The starting design was a 68-residue helical minibinder that had no well-defined position on its target, the bacterial transcription elongation factor GreA. All structures and effects on binding were computed from a model's assessment of the interface, not measured.

Target sequence: MQTIPMTVAGSKALEVELLNLKDIERPRIVEEIATARAHGDLKENAEYHAAKEEQGFIEGRIKEIQSKLSCMQVIDVSKLNQDGRCVFGTTVTLMNLTDECEIIYQIVGEDEADISQKKISCHSPIASSIMGNEEGDEVTVKAPKGDIVYEILEVQYI

Starting design: DREARMYLRRIEYFSGRFDRAYRAGGPRSQLRRFLRLIRKHLGRARGAPAREYEAAVRRYERNIRLVQ

Backbone model:
Amino acid sequence: MQTIPMTVAGSKALEVELLNLKDIERPRIVEEIATARAHGDLKENAEYHAAKEEQGFIEGRIKEIQSKLSCMQVIDVSKLNQDGRCVFGTTVTLMNLTDECEIIYQIVGEDEADISQKKISCHSPIASSIMGNEEGDEVTVKAPKGDIVYEILEVQYI
Amino acid sequence: DREARMYLRRIEYFSGRFDRAYRAGGPRSQLRRFLRLIRKHLGRARGAPAREYEAAVRRYERNIRLVQ
């Protein structure tokens, strides 16, 4: 069985969402469906059809989260050997050697990626190129506008 | 030249990392690794303004003595 890496924060967020779906959203929509059925003509009942559609989304999301939780490997970077290597979950400061700009990214799971929060997927071009490298290494990343060379300035296990 | 000044900035960064690790009692292998990176970049920074380059060299030499 292939496992999917996830940060501690990511796994906790999924568990919280799953509990809300199972304890709050699922019972709510079941009651809404029961109420809509009391109106009779189900074929013409917009309330019933909307509730059934929402139930489908709720149940689908529950199954999706349960599948992810069954396949995930939670990685806590604070418990790793902090030898300066880029590994899953680490926060990496990079210097772009072309424009002299520094950027900071956290390497996270595909489902946790959010560039606006500086979280890049472990499968992204930058993350996959720097994975396993250590502070001080220069890494070339292939990008549509040409190669970009970064130096790894710092790896933090936070 | 612009490239040389870029290497000075990298030297400054790793010198700061050395200082923090040294104050924290970090392992000598880590300290020596930062020193190797600084030395590498000093070779590439020779075109930088002389005053700044010489300051980086003096800082590197001081840090070398701290690890001996």

Each design was made from the best one so far, called the template. Swaps always refer to binder residues.

## Design 1: R9A

R9A, in helix 1, was predicted to be harmful. The binder could not be placed reliably with either arginine or alanine here, so no contact explained the result.

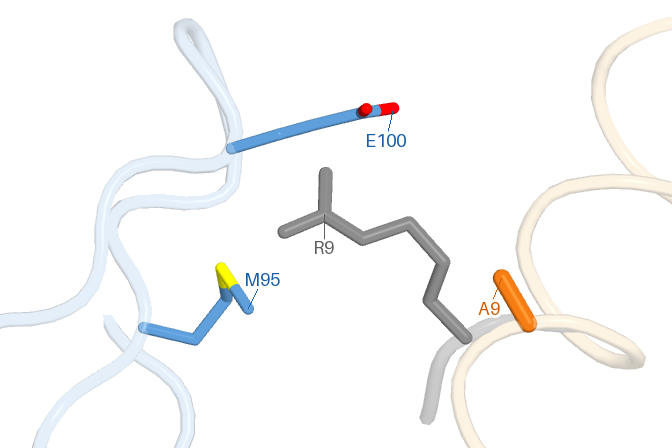
R9A near target M95 and E100, with the old side chain in gray, the new one in orange and target residues in blue. The close-ups each come from a single predicted structure, whose polar contacts are dashed; the description keeps to bonds found in a majority of the models.

## Design 2: M6R and Y13R

The helix 1 pair M6R and Y13R underperformed the starting design in silico. Replacing two largely hydrophobic side chains with charged ones left the binding mode unresolved, and neither swap could be blamed individually.

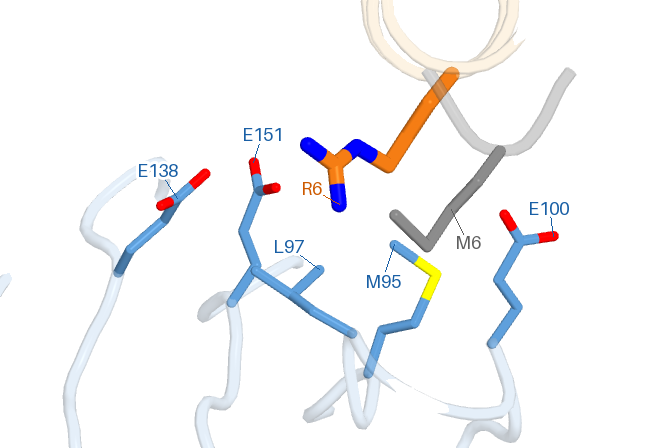
M6R with target M95, L97, E100, E138 and E151.

## Design 3: R17L

R17L, further along helix 1, was predicted to be harmful. The binder's placement was uncertain before and after, leaving the cause open, and the starting design remained the template.

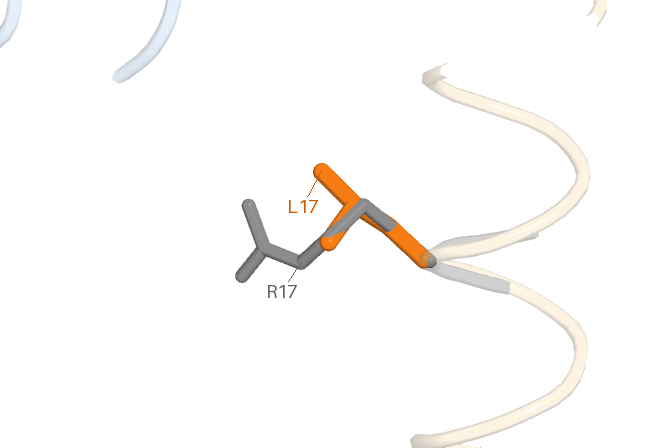
R17L, with the old binder laid onto the new pose and no target residue close enough to draw.

## Design 4: R10L

With R10L in helix 1, the design far outperformed the template in silico. The binder now adopted a defined pose, with L10 resting against target M95 and E151. Leucine probably suited the methionine and the nonpolar stem of the glutamate better than arginine, whose charge is costly to bury. This design became the template.

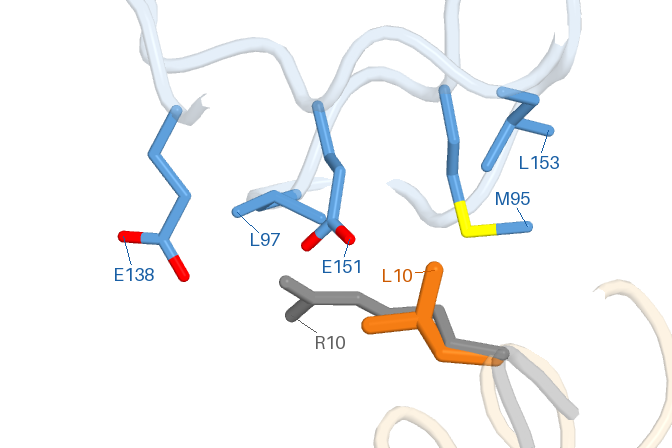
R10L among target M95, L97, E138, E151 and L153.

## Design 5: F14I

F14I was predicted to be very harmful. In the template, this helix 1 phenylalanine lay against target L153; with isoleucine, the binder lost its defined pose. The smaller, β-branched side chain probably could not cover the same surface as the ring.

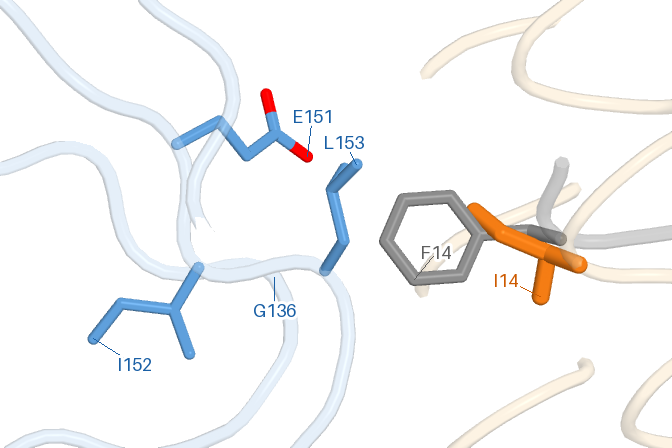
F14I laid onto the template's pose, beside target G136, E151, I152 and L153.

## Design 6: F34R and R44Y

Together, F34R and R44Y in helix 2 underperformed by a wide margin in silico. Binder position 34 only grazed target E135 with either side chain, whereas R44 had formed a salt bridge to target E138 and its replacement found no stable partner.

Elsewhere, binder R9 lost its links to target E100 and E102, and binder Y13 its packing against target E154. New contacts from binder Y7, F14 and L37 to target E138, E151 and E135, respectively, did not compensate. Losing the R44 bridge was a plausible cause, but neither swap was tested alone.

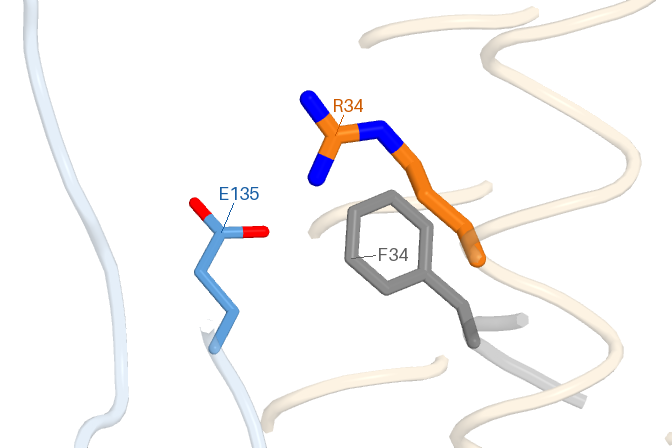
F34R beside target E135.

## Design 7: L37I

L37I, in helix 2, was predicted to be helpful. Leucine had touched target G136, and isoleucine reached target E135 as well, suggesting a better fit to this loop. Binder R2 gained a hydrogen bond to the backbone of target T98, and binder R9 and F14 settled against target M95 and G136, respectively, while binder Y13 stopped packing against target E154. The swap was carried forward with R10L.

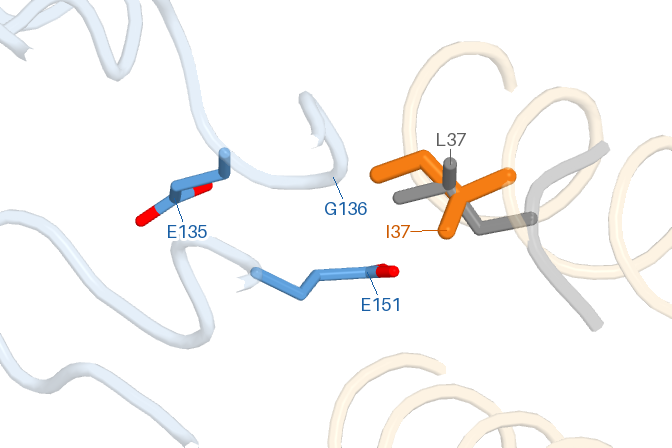
L37I with target E135, G136 and E151.

## Design 8: I11A and I37V

The design combining I11A in helix 1 with I37V in helix 2 outperformed the template in silico. Binder position 11 made no consistent target contact in either form, and V37 kept the contact with target G136 but not E135.

Binder M6 now met target M95, and binder F14 met target E135. The hydrogen bond from binder Y13 moved from target E154 to the backbone of target L153, and binder R33 lost a salt bridge to target E135. Smaller side chains may have let the helices settle differently, though their contributions could not be separated. Both swaps entered the template.

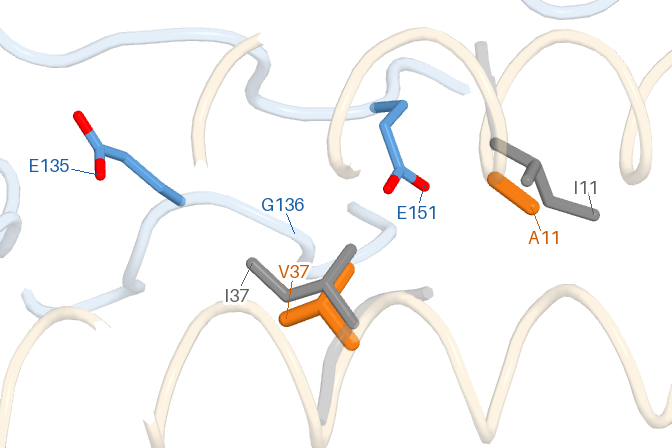
I37V and I11A, shown with target E135, G136 and E151.

## Design 9: M6H

M6H, in helix 1, underperformed in silico. Methionine had spanned target M95, L97 and E100; histidine kept the last two and hydrogen-bonded to E100, but lost M95. Flexible, nonpolar coverage of this patch appeared to be worth more than the added polar bond.

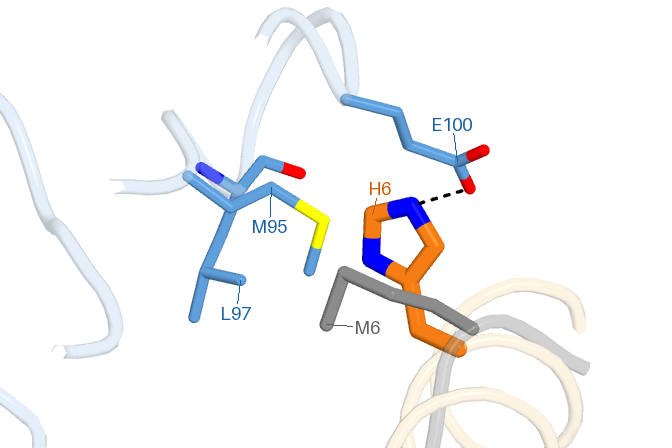
M6H beside target M95, L97 and E100.

## Design 10: Y13E

The helix 1 swap Y13E was predicted to be strongly harmful. Tyrosine had leaned on target L153 and hydrogen-bonded to its backbone, whereas the glutamate variant had no reliable placement. The swap removed the ring and probably brought a repulsive charge close to target E154.

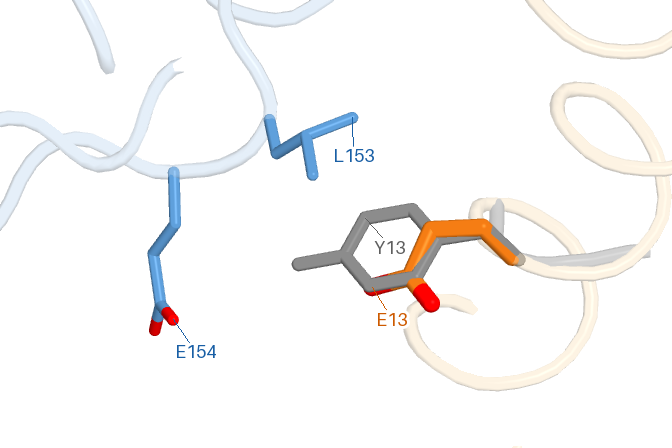
Y13E laid onto the template's pose, near target L153 and E154.

## Design 11: R33L

R33L, in helix 2, was predicted to be harmless, with no clear gain. Arginine had only brushed target D83 and E134, while leucine nestled against E134. This apparently peripheral contact made little difference, and the template was kept.

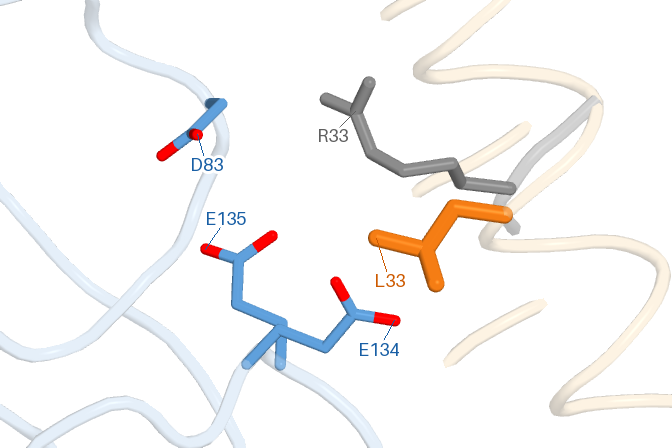
R33L with target D83, E134 and E135.

## Design 12: L10N and V37Q

Pairing L10N with V37Q gave a design that greatly underperformed in silico. Binder L10 had contacted target M95 and E151, and binder V37 target G136; with amides at both positions, no dependable pose remained. Burying polar groups at these packing sites was probably unfavorable, but either swap or both could have been responsible.

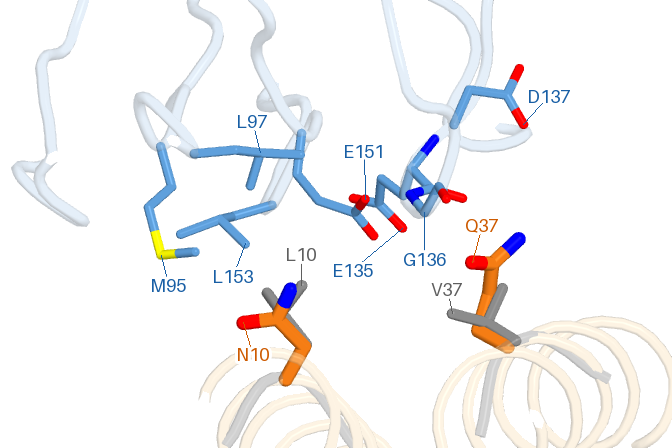
L10N and V37Q laid onto the template's pose, with target M95, L97, E135, G136, D137, E151 and L153.

## Design 13: R17A

R17A was predicted to be harmful. In the template, the arginine formed a salt bridge to target E135, hydrogen-bonded to the backbone of target L153 and lay along target E154. Alanine kept none of these contacts. Binder R33 picked up a salt bridge to target E135, which may have softened the loss.

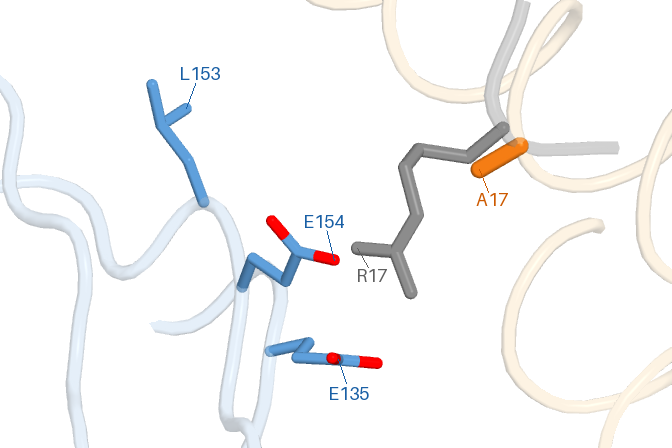
R17A near target E135, L153 and E154.

## Design 14: R17I

In silico, R17I underperformed the template severely. Isoleucine also lost all of the arginine's contacts, although binder F14 gained one with target E151. The contacts did not fully explain the larger penalty, but no substitute salt bridge appeared, and β-branched residues generally suit helices less well than alanine.

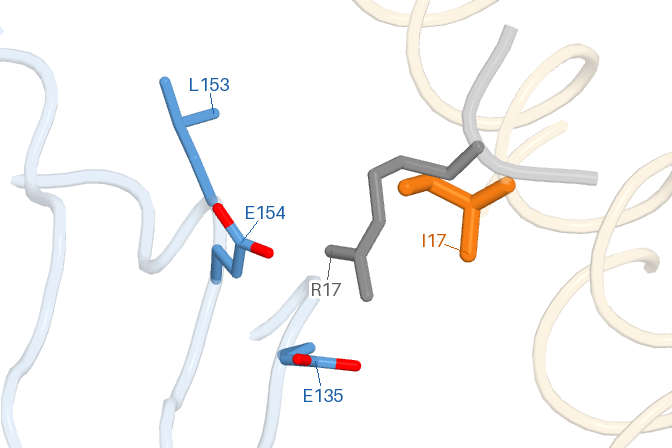
R17I near target E135, L153 and E154.

## Design 15: R33H

R33H performed about the same as the template in silico. Where arginine had made only glancing contact with target D83 and E134, histidine sat against E134 and hydrogen-bonded to the backbone of target E135. As with leucine, closer contact brought no clear benefit, and the swap was not retained.

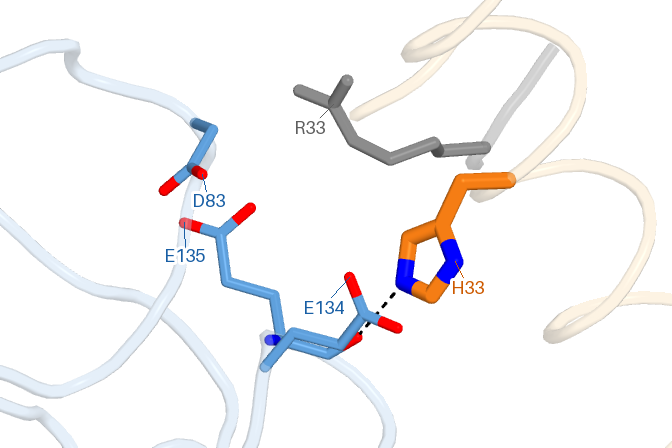
R33H with target D83, E134 and E135.

## Design 16: R17E

The charge reversal R17E was predicted to be highly harmful. The arginine's links to target E135, L153 and E154 gave way to an unresolved binding mode. Repulsion from the target's glutamates probably compounded the loss of those contacts.

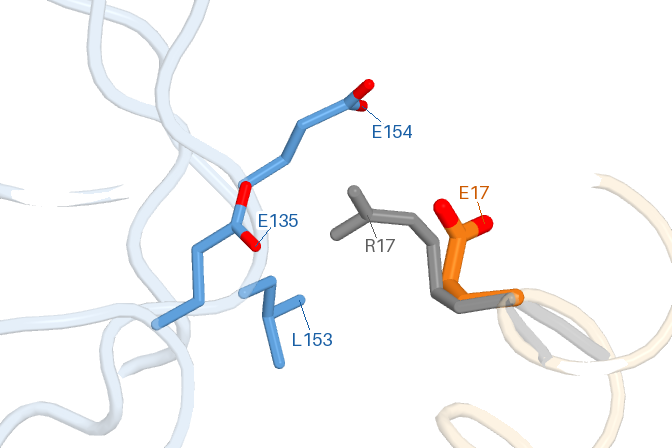
R17E laid onto the template's pose, beside target E135, L153 and E154.

## The final design

Design 8 was the best overall, differing from the start by R10L, I11A and L37V. It far outperformed the starting design in silico, and its interface was predicted with confidence.

Final sequence: DREARMYLRLAEYFSGRFDRAYRAGGPRSQLRRFLRVIRKHLGRARGAPAREYEAAVRRYERNIRLVQ

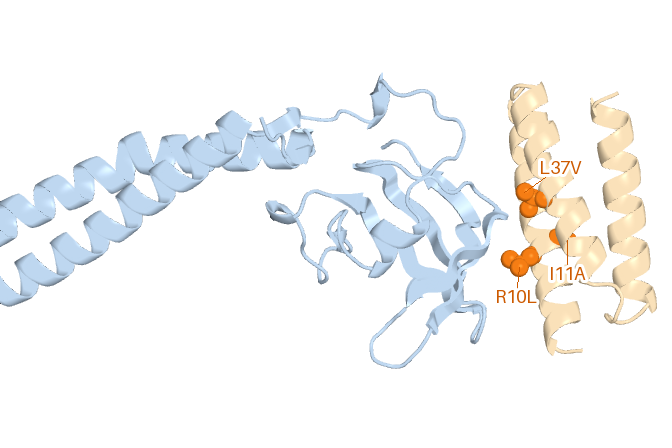
The final complex, with the target in pale blue, the binder in pale orange and side chains that differ from the start as orange spheres.

## What the target favored

The predictions favored a binder that covered the nonpolar patch of target M95, L97 and L153 and paired with the surrounding glutamates. On binder helix 1, this meant a flexible methionine at 6, leucine at 10 and aromatic rings at 13 and 14. Arginine at 17, linking target E135 to the L153 backbone, was preferred to every replacement tried. Binder Y7 and R9 added polar contacts to target E138 and E100, respectively.

On helix 2, a compact, β-branched hydrophobic residue at 37 was favored against target G136. Binder K40, H41 and R44 bonded to the target's G136 backbone, E151 and E138, respectively, although none was tested alone. Binder position 33 tolerated varied side chains.

The predictions argued against putting acidic residues at binder positions 13 or 17, replacing the ring at 14 with isoleucine, and placing polar or charged groups at 6 and 10. Paired swaps gave weaker grounds for keeping position 37 nonpolar and retaining R44.